How do you fit an antibody to a surface where arginines lie among exposed hydrophobic side chains, acidic groups and strand backbone? Covering the nonpolar parts also takes water away from nearby charges, which then need suitable partners. That is the problem posed by this site on the thiamine biosynthesis protein ThiS from Gemmatimonadaceae. All structures and binding outcomes here are computed predictions, not experimental measurements.

The target sequence: MSHADIRVFVNERGVSVPAGSTALAAVRALFPEDADGIEAGRLRLTDSRGLPTAADTPVSGGAIFRVVTARERLEDASA

The starting antibody Fv: VH: QVQLVQSGAEVKKPGSSVKVSCKASGGSFSDFFMHWVRQAPGQGLEWIGRIVPLIDLTNYNQKFKGRATITADKSTSTAYMELSSLRSEDTAVYYCARDGDYGPASLAYWGQGTLVTVSS VL: QIQLTQSPSSLSASVGDRVTITCSASSSESDLYWYQQKPGKAPKAWIYYEDKLESGVPSRFSGSGSGTDYTLTISSLQPEDFATYYCQQQYGYVRTFGGGTKVEIK

Predicted starting complex, target first:
Amino acid sequence: MSHADIRVFVNERGVSVPAGSTALAAVRALFPEDADGIEAGRLRLTDSRGLPTAADTPVSGGAIFRVVTARERLEDASA
Amino acid sequence: QVQLVQSGAEVKKPGSSVKVSCKASGGSFSDFFMHWVRQAPGQGLEWIGRIVPLIDLTNYNQKFKGRATITADKSTSTAYMELSSLRSEDTAVYYCARDGDYGPASLAYWGQGTLVTVSS
Amino acid sequence: QIQLTQSPSSLSASVGDRVTITCSASSSESDLYWYQQKPGKAPKAWIYYEDKLESGVPSRFSGSGSGTDYTLTISSLQPEDFATYYCQQQYGYVRTFGGGTKVEIK
């Protein structure tokens, strides 16, 4: 791991990415098909608590992301 | 090949504690999360909690908060789950489990299970 | 907190039957997974992302989801399919299992 790399997690799997990388870049480093799915709108990102996370979010060391299907959430549907 | 090998069966009295170990081999221990799941005889699966060994972060099922303690030793690639104040309903097979190598991971790798029997 | 209601709790079926198991979630916020468990064994990951089969899972298995209702279907039951099936949902770091459906030979 280079001095500029940071360690993050996607779907409970660790990956090293350059500092300044986005969440999408971290997904692509581990799961290229899932990254395509996010760009196509079939998948989306959340943080460790399940809250929505933008694909272009800059990552910090120890960040935890989850890739999930792009489903209408229950609270959104009830509106 | 990923293998998760757990400590042996235990018989405990009510009010005591048990600590189950899970040694991982065949993969990078710090790159993955370790989960603990139990199954009472004839019953379903119940998630206890998890640990993120690289950053020593734990999260628990609310049901077990205050009684369960999950730890990890990165140098030995071993996770531990301790359950205190044991009761008869804690009699179960306790599993460690880890996400798979691909995608939005199911728990793809499981230990063999550790039977913990709580009886007076 | 996610609540999963799995039904039926058990069923008896014959080889060749079409079998459908349902799992109803209190929230549609994350994906649903399925596990197969045989007696005395640890669970096996079976279906992920609601409808994608894990490696080695026969094509007679399928999964689907609509709203908060999810199904696992076996199009033509085989002898090796007699097992208990669990659904599991994850929201953030929390994993919640359904109560299981035991599929027994008639």

Antibody residues are labelled HC or LC for the heavy or light chain, and unlabelled residues belong to the target. Numbering runs sequentially along each chain.

The first design is LC Y93→D in CDR-L3, where the tyrosine makes a backbone-to-backbone hydrogen bond with S48. The result is a large predicted gain, and this becomes the current lead. Aspartate keeps that bond and adds a salt bridge to R66, which also gains a hydrogen bond from the LC G92 backbone. Pairing the arginine probably outweighs the loss of its contacts with LC Q90 and of the salt bridge between HC R50 and E12.

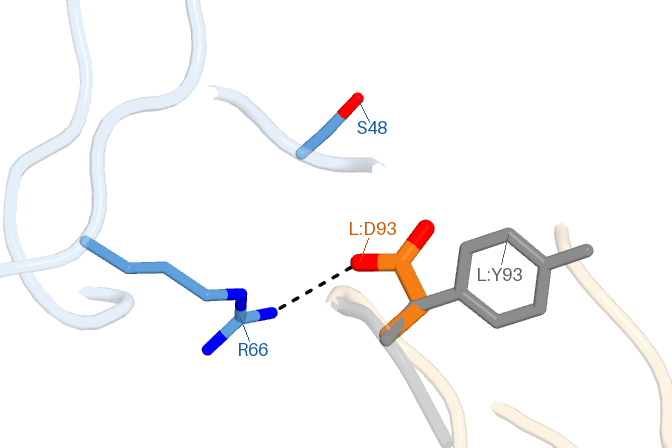
LC Y93→D beside S48 and R66, with the old side chain gray, the new one orange and target residues blue. These views use one predicted model apiece and draw its polar contacts as dashes; some don't hold up in repeat predictions, and the text doesn't count them.

HC V52→Y changes a CDR-H2 valine that rests against F9. It is predicted to weaken binding greatly. The model cannot place the antibody reliably, so the new contacts are unknown, but tyrosine may be too large for the space.

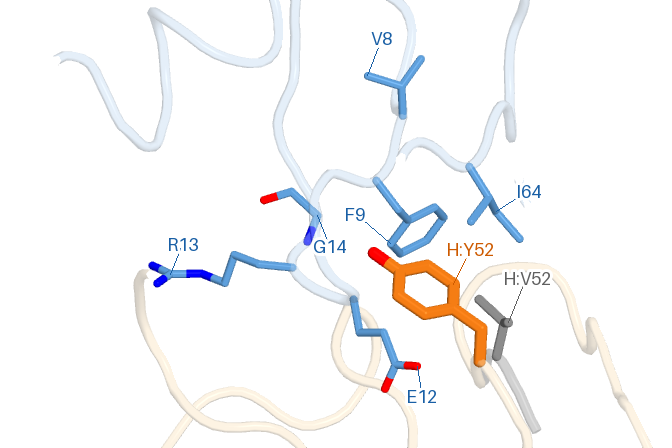
HC V52→Y overlaid on the current lead's pose, near F9, E12 and I64.

In CDR-H1, HC D31→L replaces an aspartate that forms a salt bridge with R7 and a backbone hydrogen bond with G14. A large predicted loss follows, with no dependable structure. Leucine is similar in size but uncharged, so leaving R7 unpaired is a plausible cause.

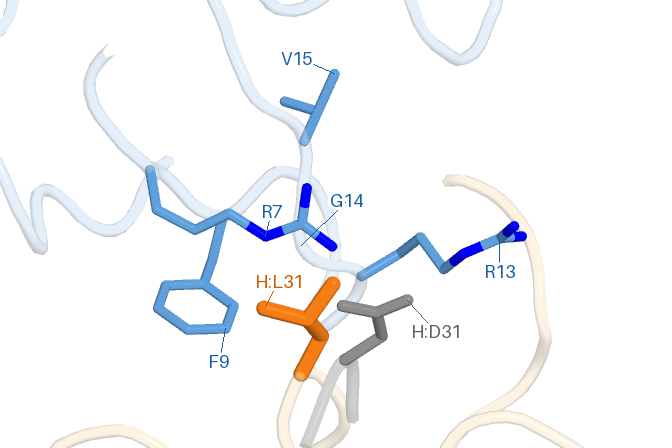
HC D31→L superimposed on the current lead's pose, with R7, F9 and G14.

HC R50→G removes a CDR-H2 side chain that now only grazes I64. Predicted binding falls sharply, and the docking becomes uncertain. So slight a contact does not explain this; the arginine may support the surrounding loops, or glycine may make the backbone too flexible.

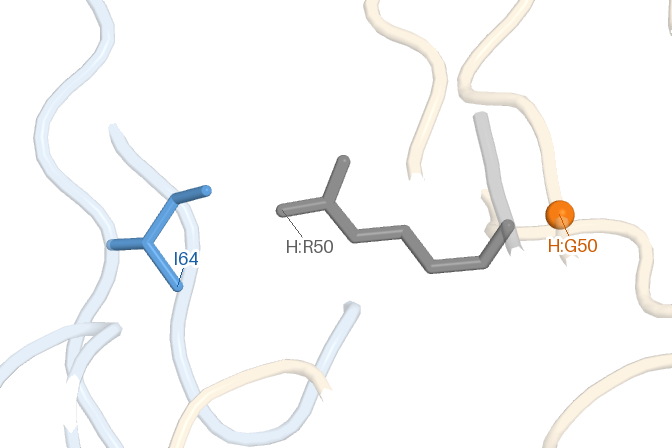
HC R50→G next to I64.

HC D31→T puts a small polar residue in place of the aspartate that engages R7 and G14. This is predicted to weaken binding severely, and no trustworthy pose emerges. A hydroxyl apparently cannot stand in for the negative charge.

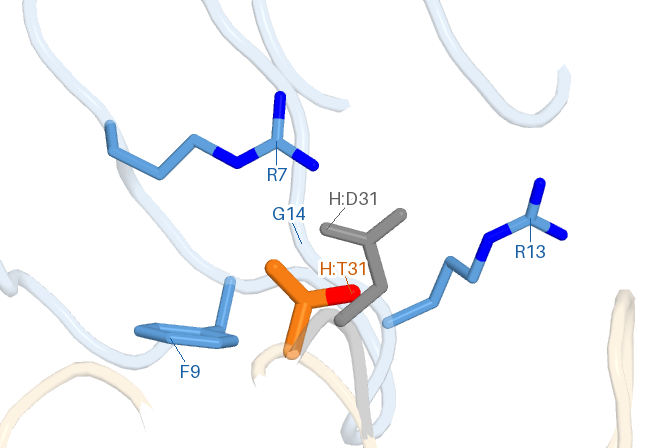
HC D31→T laid onto the current lead's pose, near R7, R13 and G14.

HC F32→H alters the CDR-H1 ring lying against R13. Predicted binding is essentially unchanged, so the current lead stays. Histidine also lies against R13, which suggests that either flat ring can do the job.

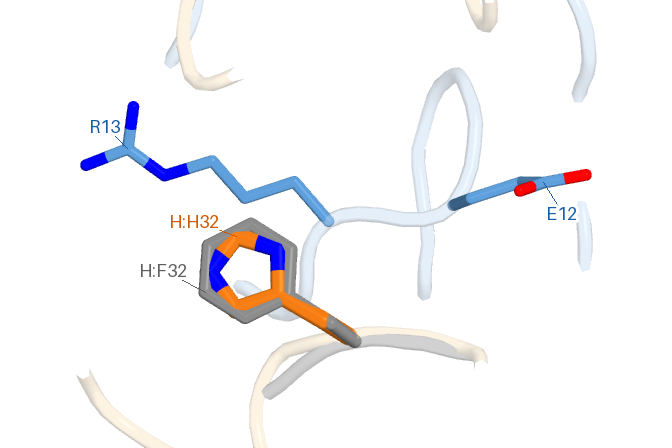
HC F32→H with E12 and R13.

HC L57→D replaces a CDR-H2 leucine that just brushes I64. The mutation is predicted to strengthen binding and is carried forward. Aspartate makes equally little contact, while HC I55 now meets F9, LC D31 leaves V68, and LC Y49 leaves V67 and T69. These shifts offer no clear explanation, though extra negative charge may suit an arginine-rich site.

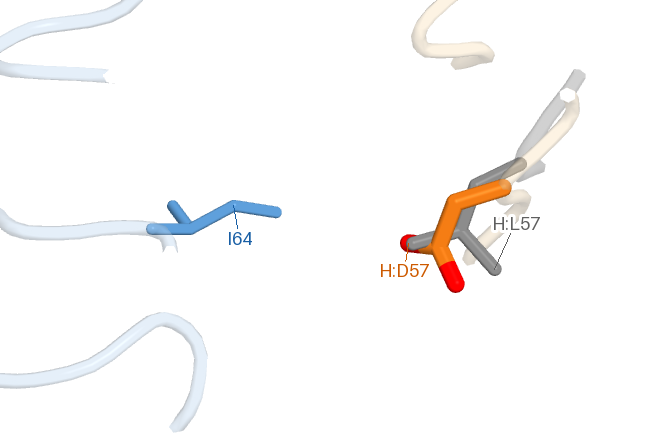
HC L57→D beside I64.

LC G92→F adds a ring to the CDR-L3 glycine whose backbone bonds to R66. The outcome is a predicted loss. Phenylalanine settles against R49 and G50, but the R66 bond disappears, as does the packing of LC Y91 on G50 and HC I55 on F9. Glycine probably permits a loop shape that the bulky residue disturbs.

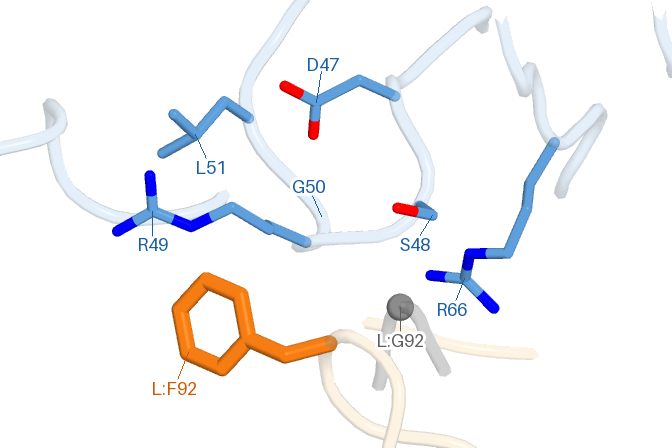
LC G92→F among S48, R49, G50 and R66.

HC F33→K changes the CDR-H1 phenylalanine nestled against F9, E12 and I64. The predicted loss is large, and the complex cannot be modelled with confidence. Lysine could in principle pair with E12, but it is probably a poor cover for the hydrophobic neighbours.

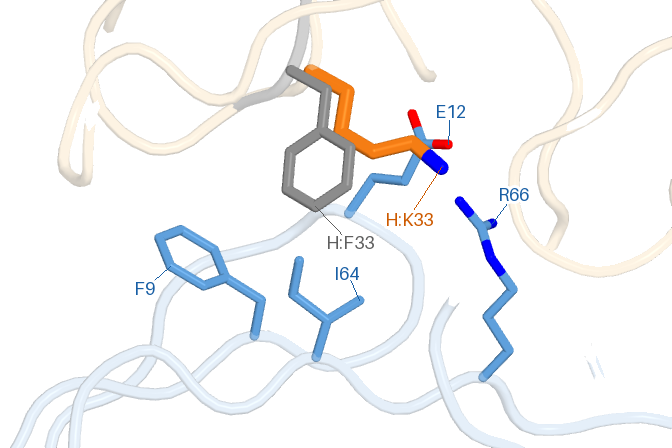
HC F33→K overlaid on the current lead's pose, with F9, E12, I64 and R66.

LC Y91→L/D93→A replaces both the tyrosine resting on G50 and the aspartate holding S48 and R66. Together they are predicted to weaken binding greatly. Leucine finds no stable contact, and alanine only skims S48 and R66, although LC D31 and LC Y49 regain their earlier strand contacts. The missing salt bridge is a likely cause, but this design alone cannot separate the mutations.

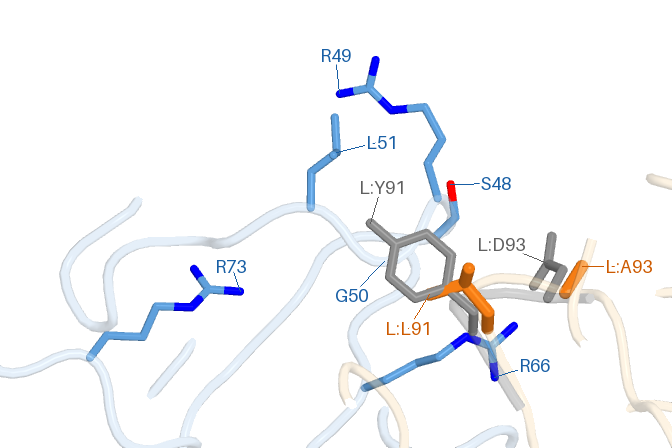
LC Y91→L/D93→A with S48, R49, G50 and R66.

LC Y91→L alone changes the residue on G50 while retaining LC D93. Predicted binding holds level, and the mutation is not kept. Leucine lightly touches R49 and G50, LC Y49 returns to V67 and T69, and LC Y70 bonds to R71. This points to LC D93→A as the main source of the double mutant's loss.

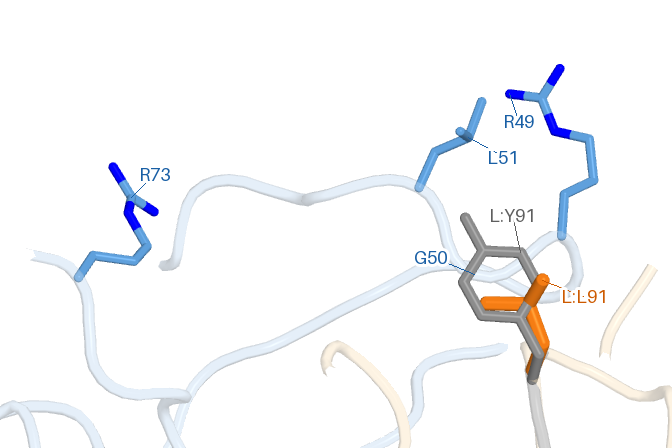
LC Y91→L near R49, G50 and L51.

In CDR-L1, LC S28→G trims a serine in marginal contact with E72 and L74. There is no appreciable predicted change, and the current lead stands. The glycine backbone hydrogen bonds to R71, with any benefit perhaps offset by added flexibility.

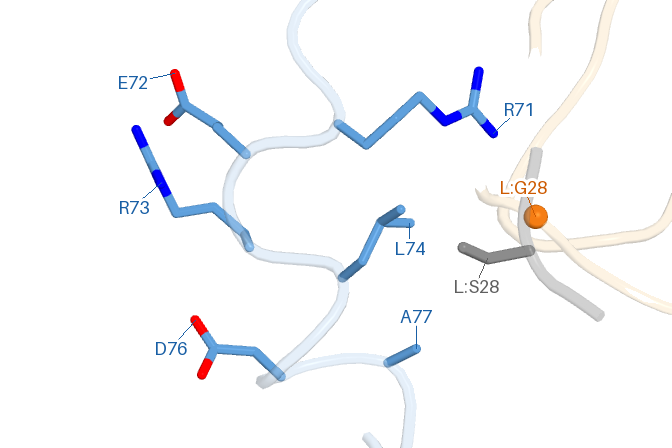
LC S28→G alongside R71, E72, R73 and L74.

LC Y91→E swaps the ring on G50 for an acid. The prediction is about the same, so tyrosine stays. Glutamate scarcely reaches R49 and forms no salt bridge, suggesting that simply placing an acid near an arginine is not enough.

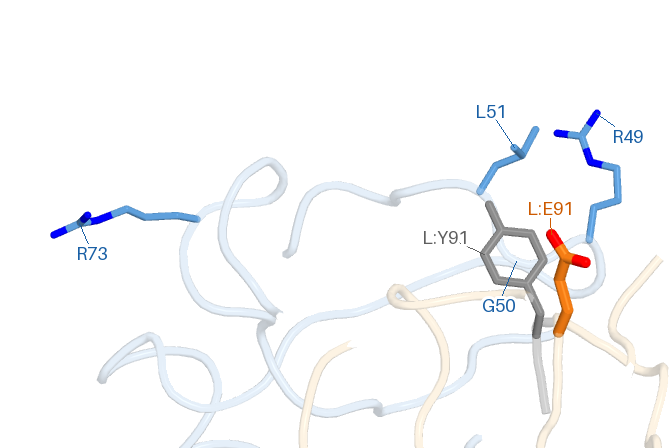
LC Y91→E with R49, G50 and L51.

HC D31→F puts an aromatic ring where aspartate pairs with R7 and bonds to G14. It gives a predicted loss, though a smaller one than leucine or threonine did. The backbone bond survives, and the ring lies against R7. Such packing may partly replace the salt bridge, but none of these substitutes matches the acid.

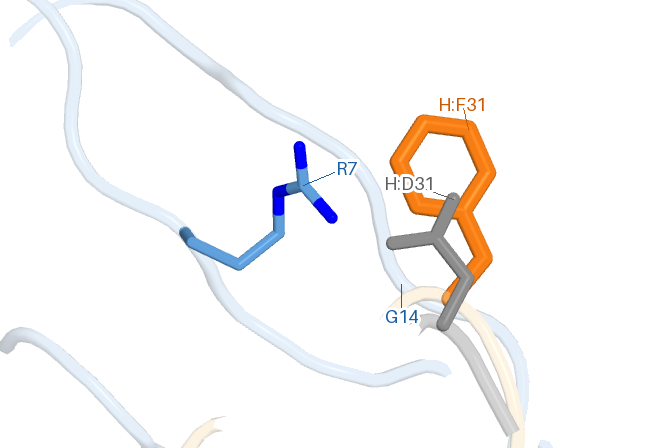
HC D31→F beside R7 and G14.

HC F33→M exchanges the ring touching F9, E12 and I64 for a flexible nonpolar chain. This is predicted to weaken binding, less drastically than lysine. Methionine keeps E12 and I64 but loses F9, so hydrophobicity seems to do part of the work and the ring's breadth the rest.

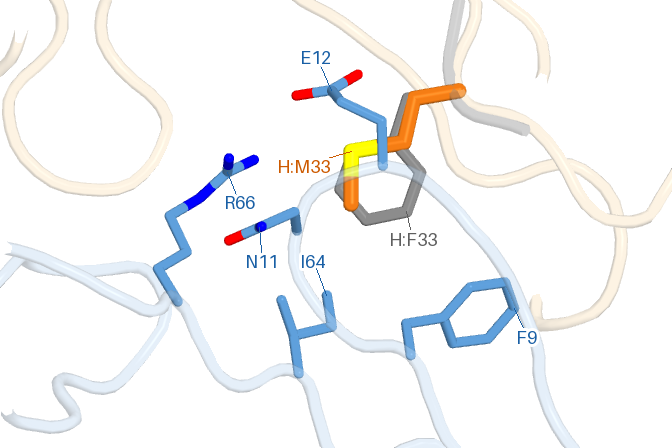
HC F33→M among F9, E12 and I64.

HC F32→Y/D99→V changes the ring on R13 along with a CDR-H3 aspartate pressed against the similarly charged E12. The pair yields a predicted gain and becomes the current lead. Tyrosine stays on R13, and valine contacts both E12 and R13. New backbone hydrogen bonds link HC F33 to E12, and HC G100 and HC Y102 to R13. Relieving charge repulsion may let the loops settle closer, but neither mutation is tested alone, so neither can take the credit.

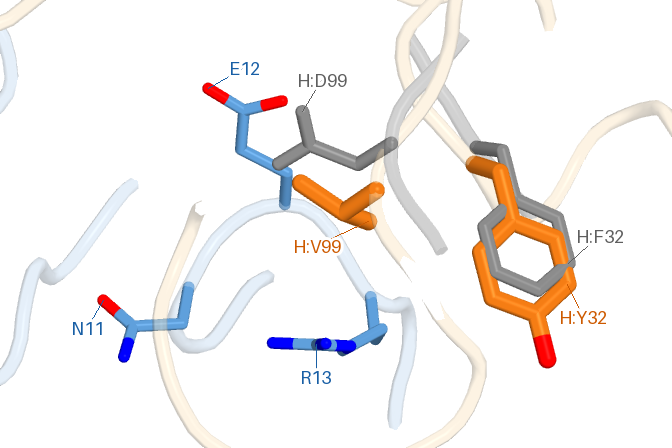
HC F32→Y/D99→V with N11, E12 and R13.

The best design overall combines HC F32→Y/L57→D/D99→V with LC Y93→D. It has a confidently modelled interface and shows a large predicted gain over the start.

Its sequence: VH: QVQLVQSGAEVKKPGSSVKVSCKASGGSFSDYFMHWVRQAPGQGLEWIGRIVPLIDDTNYNQKFKGRATITADKSTSTAYMELSSLRSEDTAVYYCARVGDYGPASLAYWGQGTLVTVSS VL: QIQLTQSPSSLSASVGDRVTITCSASSSESDLYWYQQKPGKAPKAWIYYEDKLESGVPSRFSGSGSGTDYTLTISSLQPEDFATYYCQQQYGDVRTFGGGTKVEIK

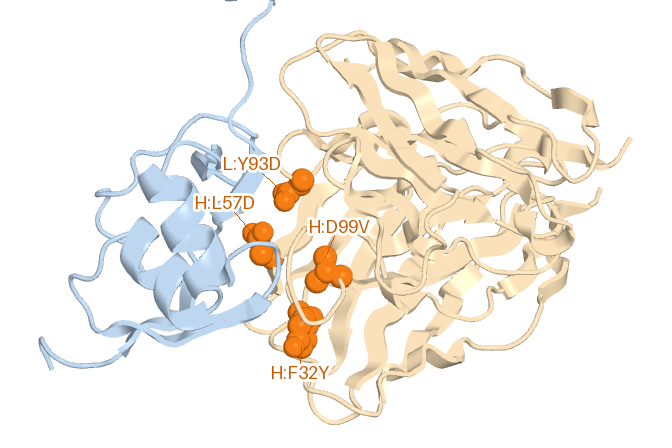
The final complex, with the target pale blue, the antibody pale orange and side chains that differ from the start as orange spheres.

For this target, the predictions favor acids placed where they can pair directly with arginines, above all HC D31 with R7 and LC D93 with R66. LC D31 and LC E50 likewise pair with R71 in the final model, though neither is varied. Aspartate is also preferred to leucine at HC 57, for less obvious reasons.

Over the F9 and I64 patch, the predictions favor an aromatic ring at HC 33 and a compact hydrophobic residue at HC 52, flanked by HC L54 and HC I55. Around E12 and R13, they favor a ring at HC 32 together with an uncharged HC 99, leaving HC H35 and LC R95 to satisfy E12 while the CDR-H3 backbone holds R13. LC 28 and LC 91 tolerate the substitutions tried.

To preserve predicted binding, avoid removing the acids that face R7 and R66, adding bulk at HC 52 or LC 92, trading the HC 33 ring for a flexible chain, or cutting HC R50 back to glycine, however little of the target it appears to touch.